Designing a minibinder for integration host factor subunit alpha

The target is bacterial integration host factor subunit alpha.

Target sequence: MEFSVESLETPALTKAHLAELLFEQIGLNKRESKDMIDAFFDLISDSLVDGNDVKISGFGNFQIRTKAPRPGRNPRTGEAIPIQARRVVTFHASHKLKDQIQGDSAADIAE

Starting binder: MKYRITKKQRKKLKKLIRLAIRFLRKLKKAKKSGSSRKAILFYAIAFARLLTYVIMTVAGIDVPEDEPLTPEEAEELYEELLEELE

The two are predicted to dock like this:
Amino acid sequence: MEFSVESLETPALTKAHLAELLFEQIGLNKRESKDMIDAFFDLISDSLVDGNDVKISGFGNFQIRTKAPRPGRNPRTGEAIPIQARRVVTFHASHKLKDQIQGDSAADIAE
Amino acid sequence: MKYRITKKQRKKLKKLIRLAIRFLRKLKKAKKSGSSRKAILFYAIAFARLLTYVIMTVAGIDVPEDEPLTPEEAEELYEELLEELE
Repeated sequence: MEFSVESLETPALTKAHLAELLFEQIGLNKRESKDMIDAFFDLISDSLVDGNDVKISGFGNFQIRTKAPRPGRNPRTGEAIPIQARRVVTFHASHKLKDQIQGDSAADIAE
Repeated sequence: MKYRITKKQRKKLKKLIRLAIRFLRKLKKAKKSGSSRKAILFYAIAFARLLTYVIMTVAGIDVPEDEPLTPEEAEELYEELLEELE
């Protein structure tokens, strides 16, 4: 019985693909490669959960922002129910990464 | 066209990833043993910086030009700091 694997039909870069790059290009064995990639992204998520920004030089900045509570209401009763303060995460690509992305596209377009 | 690292890059990345593995092991041990927040943070930062460089390099993303340390200098500095923290 063959199982369906959605990742085989997805062109997007995944943690599994990053681990495969470490194996294929550097020769780090597959188990170690997976463990290293998992640990890296776990470290990022743990830091964000703790309320800290994560800045990756040359790549971008993950920012935690606290959104203030706002007035709100129950749409069914009209009763005032304030919207609670919440934390959100945003990503801002570095200037260098933005330039690299535009460089490939801009060069093609300019020609 | 598929991006591929050079032989010189591969040699450097092998050294850096071995050092990153050592810091990851230290980080896991420090968390389990309840080491100081300073030690845990140092191991985490060292691991993250080294692996960031490796990942960006294999992905073909330019790494900042002002990265301050060679693999040899990074190893020497981090090992000195590790001894001081332990």

Every structure and binding verdict here comes from computation, not experiment.

Problem: Binder Leu51 and Ile55, in helix 2, share target Phe40 and touch target Met36 and Ile37, respectively. What does L51Y+I55W do?

Solution: The candidate ranks far worse than the start, which is retained. No reliable placement emerges; two bulky aromatics may overcrowd this hydrophobic surface.

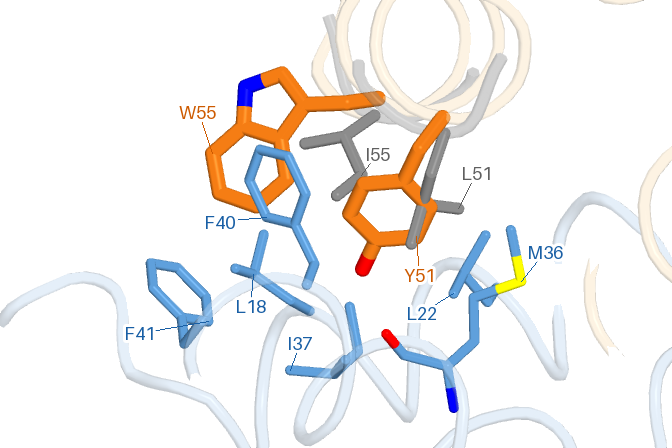
L51Y+I55W, with old side chains gray, new ones orange, and target residues including Met36, Ile37 and Phe40 blue. These views use one predicted model apiece and draw its polar contacts as dashes; the text counts only contacts that most of the models share.

Problem: Binder Arg4 grazes target Glu24 and Gln25, binder Ala44 meets target Leu43, and binder Gly60 makes a backbone hydrogen bond to target Gln100. How does R4K+A44M+G60K fare?

Solution: It is predicted to impair binding. Met44 still meets target Leu43, but neither new loop lysine finds a steady partner. The lost hydrogen bond may contribute.

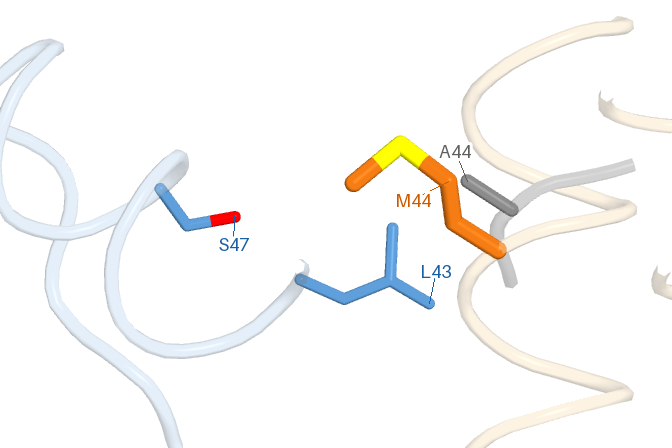
A44M beside target Leu43 and Ser47.

Problem: In helix 2, binder Phe47 lies against target Met36, Ala39, Phe40 and Leu43, while binder Thr52 skims target Phe40 and Ile56. What follows from F47Y+T52S?

Solution: The modelled interaction gets stronger, making this the best design so far. Tyr47 keeps the ring's contacts and hydrogen-bonds to the backbone of target Met36. Ser52 settles against target Phe40, and binder Leu27 reaches target Leu43. Either the added hydroxyl or a closer fit around serine could be responsible.

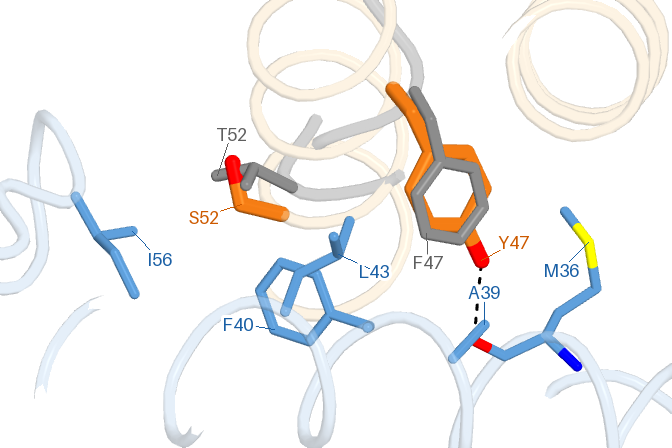
F47Y+T52S with target Met36, Ala39, Phe40, Leu43 and Ile56.

Problem: Binder Arg4 brushes target Gln25, while binder Leu13 and Ser52 rest on target Ile26 and Phe40, respectively. What about R4E+L13H+S52R?

Solution: It ranks far worse, with no dependable bound structure. Placing polar histidine and charged arginine against hydrophobic residues is a plausible cause.

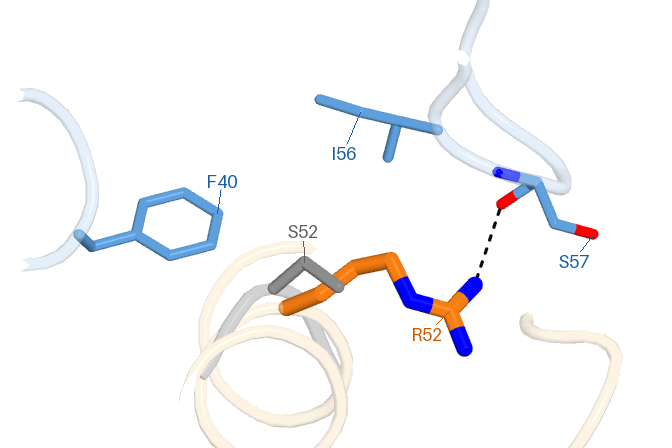
S52R near target Phe40, Ile56 and Ser57.

Problem: Binder Leu27 touches target Leu43, binder Ala48 touches target Phe40, and binder Ile55 meets target Leu18, Ile37 and Phe40. How does L27T+A48I+I55L compare?

Solution: It ranks better, and all three substitutions carry forward. Ile48 spans target Phe40, Leu43, Ile44, Val54 and Ile56, probably filling space that alanine leaves empty. Leu55 trades target Leu18 for Leu22, and Thr27 only grazes target Leu43. Binder Lys31 gains a salt bridge to target Asp46, and binder Leu41 reaches target Asn52. No substitution can be credited alone.

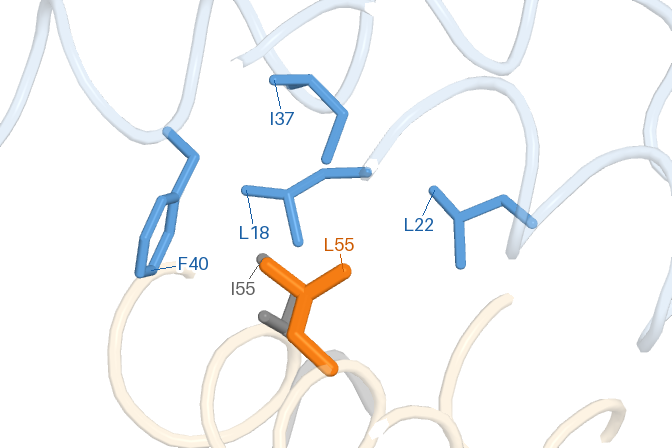
I55L among target Leu18, Leu22, Ile37 and Phe40.

Problem: Binder Ile5, in a loop, touches target Gln25 and forms a backbone hydrogen bond with it; binder Met56 leans on target Phe59. What does I5V+M56G change?

Solution: The modelled interaction gets much weaker. Val5 preserves both contacts, whereas Gly56 loses hold of the target. Glycine is the likelier cause, since it removes a hydrophobic side chain and may loosen helix 2.

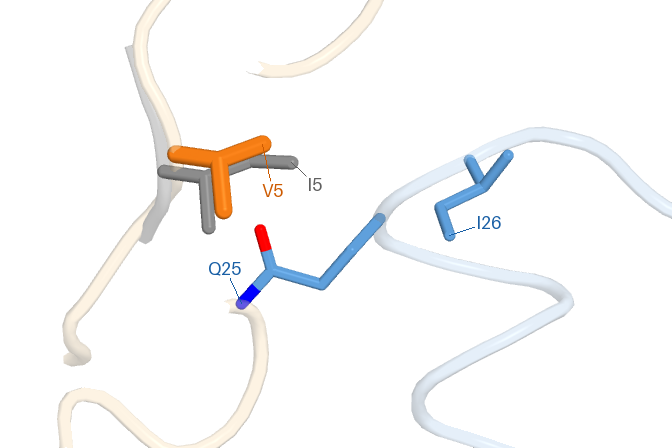
I5V beside target Gln25 and Ile26.

Problem: Binder Ile48 covers the hydrophobic patch around target Phe40, a residue binder Ser52 also touches. Binder Pro64 rests on target Ser57 and Gly58. Where does I48K+S52A+P64D rank?

Solution: It ranks worse. Lys48 and Ala52 touch only target Phe40. Asp64 forms a salt bridge with target Lys96, but the bridge to target Asp46 disappears. The new charge pair probably cannot repay the lost hydrophobic coverage.

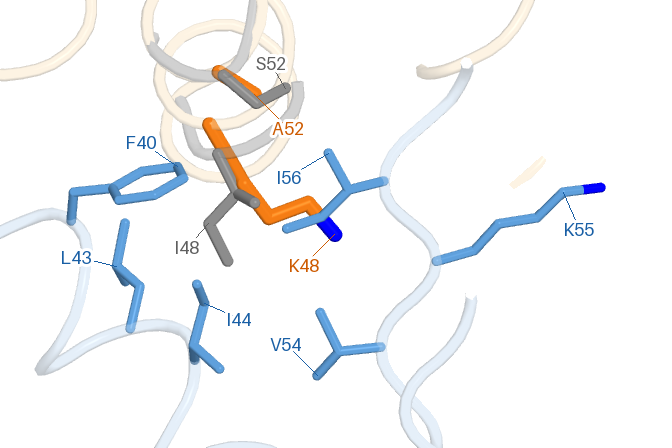
I48K+S52A with target Phe40, Leu43, Ile44, Val54 and Ile56.

Problem: Binder Thr27 skims target Leu43, binder Ala44 sits against it, and binder Ser52 meets target Phe40. What is expected of T27Y+A44M+S52I?

Solution: It is expected to hurt considerably. Tyr27 contacts target Leu43, Met44 adds target Ser47, and Ile52 adds target Ile56 and Phe59. Yet contacts with target Asp46, Asn52 and Val54 vanish, suggesting that the extra bulk shifts the binder.

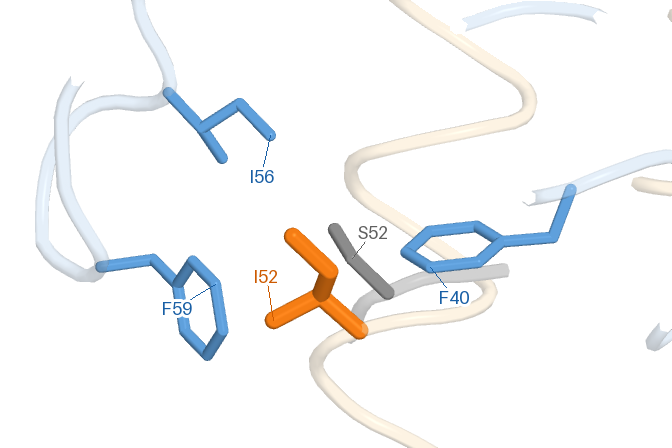
S52I against target Phe40, Ile56 and Phe59.

Problem: Binder Ala59, ending helix 2, has no steady partner. Binder Asp62, in the following loop, touches target Gln100 and makes a backbone hydrogen bond to it. What does A59L+D62H do?

Solution: The pair is predicted to improve binding and joins the best design so far. Leu59 reaches target Leu13, Leu18 and Leu21, while His62 keeps just the backbone bond. Covering this leucine cluster is the likely gain, although the substitutions are not tested separately.

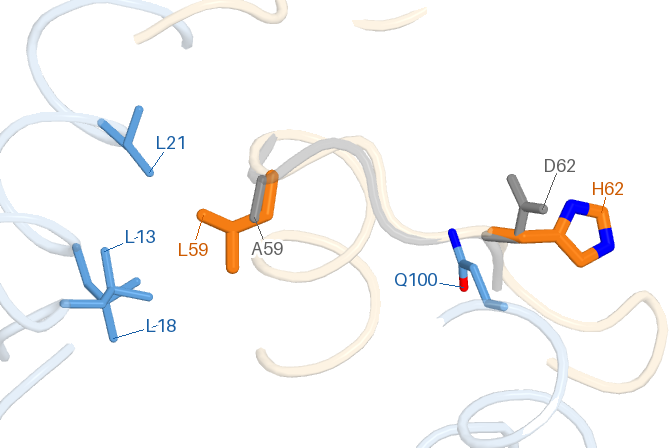
A59L+D62H with target Leu13, Leu18, Leu21 and Gln100.

Problem: Binder Lys14 lies along target Ile26, and binder Leu51 contacts target Met36 and Phe40. How does K14R+L51M fare?

Solution: The ranking is essentially unchanged, so neither is adopted. Arg14 hydrogen-bonds to the backbone of target Ile26, Met51 keeps leucine's partners, and binder Ser52 leaves target Phe40. These chemically similar replacements seem an even trade.

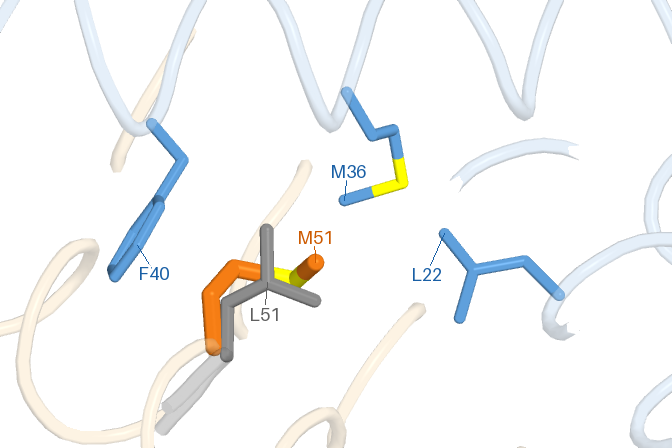
L51M near target Leu22, Met36 and Phe40.

Problem: In helix 1, binder Arg10 hydrogen-bonds to the backbone of target Gln25, and binder Leu13 touches target Ile26. What happens with R10H+L13I?

Solution: The modelled interaction weakens. Both contacts survive, but binder Ile5 and Val58 stop nestling against target Gln25 and Ile26, respectively. The altered shapes may disturb their neighbours' fit.

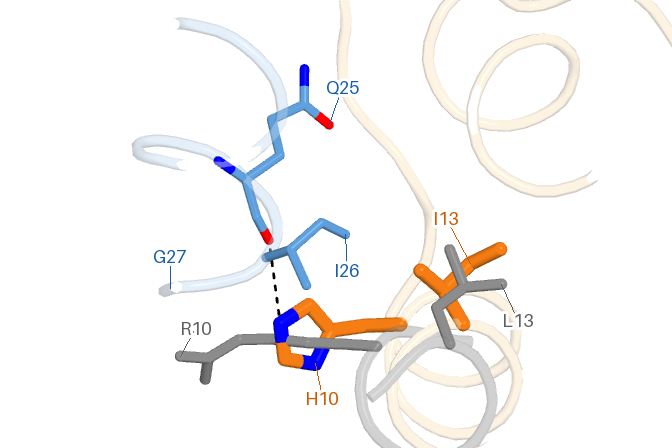
R10H+L13I beside target Gln25, Ile26 and Gly27.

Problem: Binder Lys31 pairs with target Asp46, and binder Met56 contacts target Phe59. What about K31F+M56S?

Solution: This candidate ranks far worse. Phe31 cannot form the salt bridge, and Ser56 scarcely reaches target Ser57 and Phe59. Both losses may matter; together with the glycine result, this suggests binder position 56 needs hydrophobic reach.

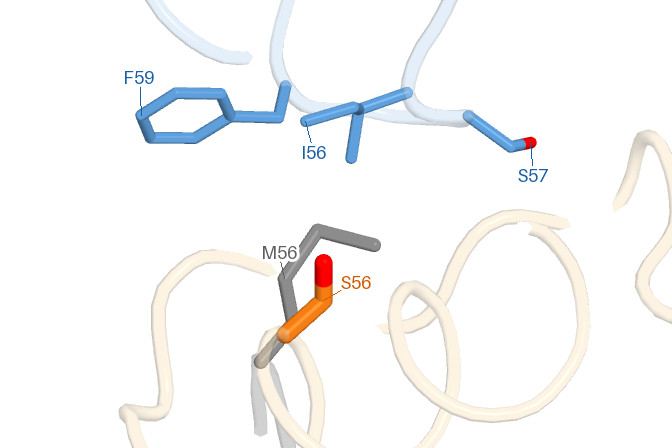
M56S near target Ile56, Ser57 and Phe59.

Problem: Binder Arg10 bonds to the backbone of target Gln25, while binder Val54 and Gly60 lightly touch target Leu22 and Gln100, respectively. How does R10A+V54A+G60L compare?

Solution: It is predicted to impair binding. Ala10 loses the hydrogen bond, Ala54 has no steady contact, and Leu60 still only grazes its partner. Shortening arginine probably removes a useful anchor without compensation.

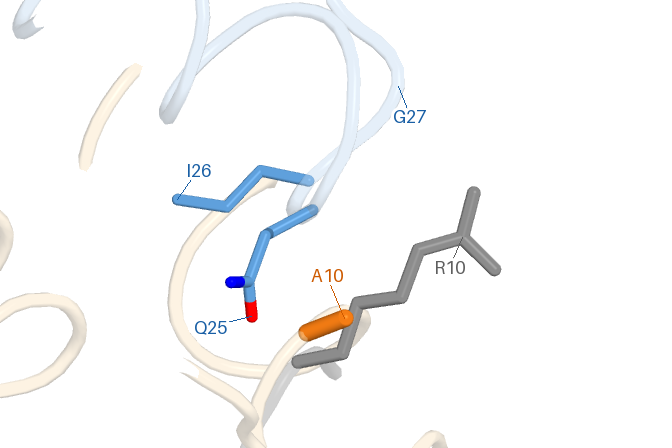
R10A with target Gln25, Ile26 and Gly27.

Problem: Binder Lys31 bridges to target Asp46, and binder Ile48 covers target Phe40, Leu43 and Ile44. What does K31H+I48Y bring?

Solution: It ranks worse. Tyr48 adds target Val54 and a hydrogen bond to the backbone of target Lys55, and binder Arg25 pairs with target Glu32. His31 loses the salt bridge, which may outweigh these gains, though the contacts do not clearly explain the result.

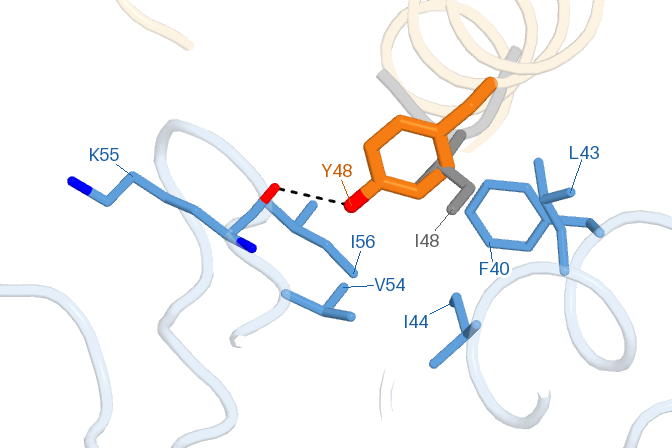
I48Y among target Phe40, Leu43, Ile44, Val54 and Lys55.

Problem: Binder Ala20, in helix 1, just reaches target Met36; binder Leu59 sits against the target's leucine cluster. What follows from A20E+L59I?

Solution: Predicted binding is severely impaired, and the binder's placement is uncertain. Burying glutamate beside methionine could be costly, and isoleucine's earlier branching may fit the cluster poorly.

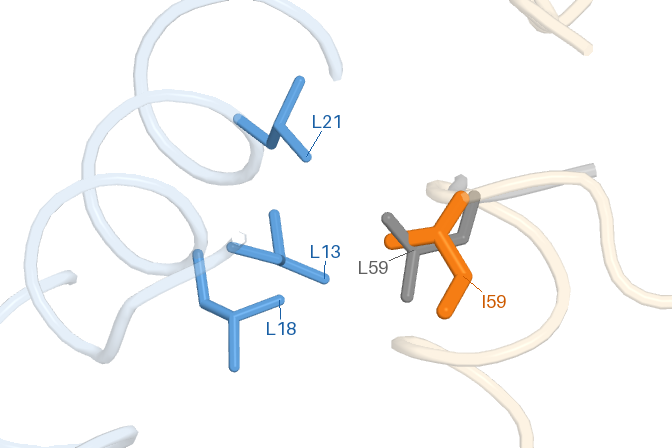
L59I beside target Leu13, Leu18 and Leu21.

Problem: Binder Ile17 touches target Ile26, Leu28 and Met36, and binder Ser52 meets target Phe40. How does I17V+S52F do?

Solution: The modelled interaction gets weaker. Val17 keeps the same partners, and Phe52 adds target Ile56 and Phe59. The contacts offer no clear explanation, though the ring may crowd the interface.

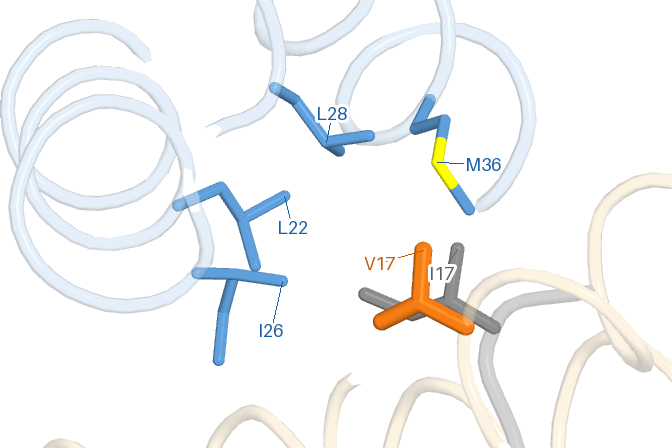
I17V with target Leu22, Ile26, Leu28 and Met36.

Problem: In helix 2, binder Leu41 and Ser52 rest against target Asn52 and Phe40, respectively. What is the effect of L41T+S52Y?

Solution: The pair is expected to hurt. Thr41 nearly loses target Asn52, while Tyr52 extends to target Ile56 and Phe59. Either threonine's shorter reach or tyrosine's bulk could account for it.

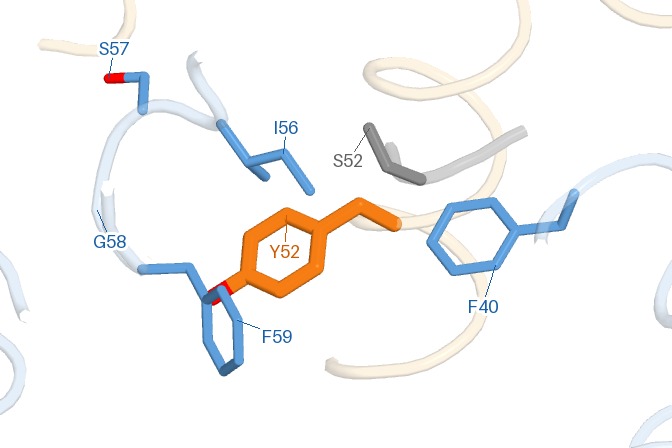
S52Y near target Phe40, Ile56, Ser57, Gly58 and Phe59.

Problem: Binder Lys38 and Leu69 have no lasting target contact, and binder Glu67 brushes target Ser57. Where does K38R+E67D+L69A rank?

Solution: It ranks about level and is not kept. None of the new residues steadily engages the target, probably explaining the indifference.

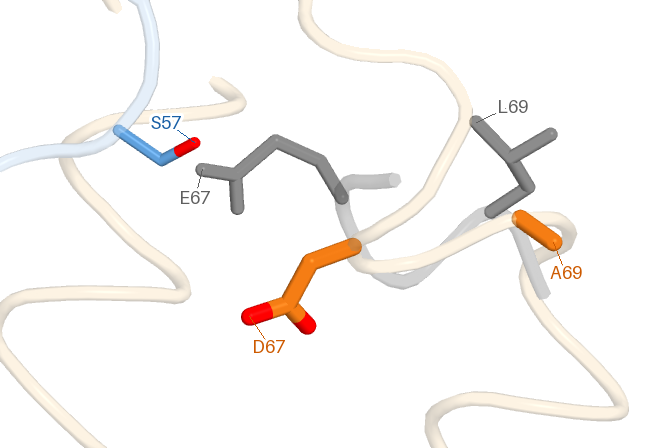
E67D+L69A with target Ser57.

Problem: Binder Leu41 and Ser52 contact target Asn52 and Phe40, respectively, and binder Val54 skims target Leu22. What does L41T+S52F+V54I do?

Solution: It ranks worse. Thr41 loses its partner, Phe52 adds target Ile56 and Phe59, and Ile54 only brushes target Leu22 and Ile26. Again, bulk at binder position 52 or the lost contact may be responsible.

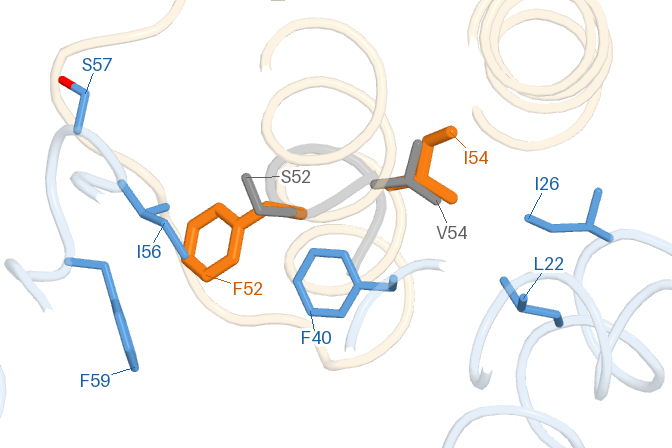
S52F+V54I with target Leu22, Ile26, Phe40, Ile56 and Phe59.

The best design overall carries L27T+F47Y+A48I+T52S+I55L+A59L+D62H. It ranks far better than the start, and its interface is confidently predicted.

Final binder: MKYRITKKQRKKLKKLIRLAIRFLRKTKKAKKSGSSRKAILFYAIAYIRLLSYVLMTVLGIHVPEDEPLTPEEAEELYEELLEELE

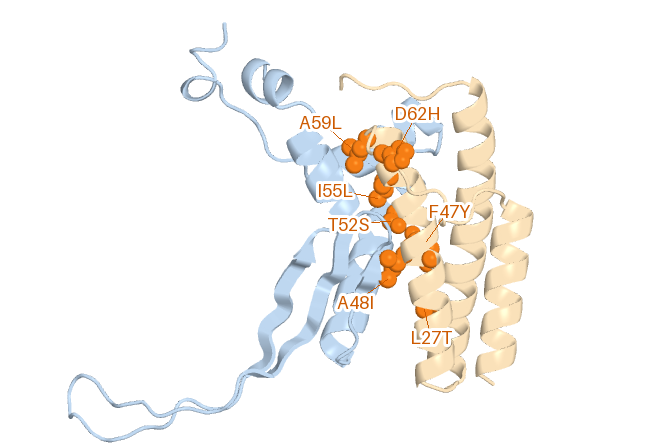
The final complex, with the target pale blue, the binder pale orange and substituted side chains as orange spheres.

The predictions favor a hydrophobic face on binder helix 2. Binder Tyr47, Ile48, Leu51 and Leu55 surround target Phe40, with the tyrosine also bonding to the target backbone. Binder Met56 supplies the length to reach target Phe59, and binder Leu59 covers the target's leucine cluster. From helix 1, binder Leu13 and Ile17 add hydrophobic contact with target Ile26.

They also favor keeping the polar anchors: binder Lys31 opposite target Asp46, binder Arg10 at the backbone of target Gln25, and backbone bonds from the binder's loops to target Gln25 and Gln100. With the caution that every substitution is tested alongside others, they favor a small serine at binder position 52 and disfavor shortening Met56, placing large aromatics at both 51 and 55, or introducing charge into the hydrophobic face.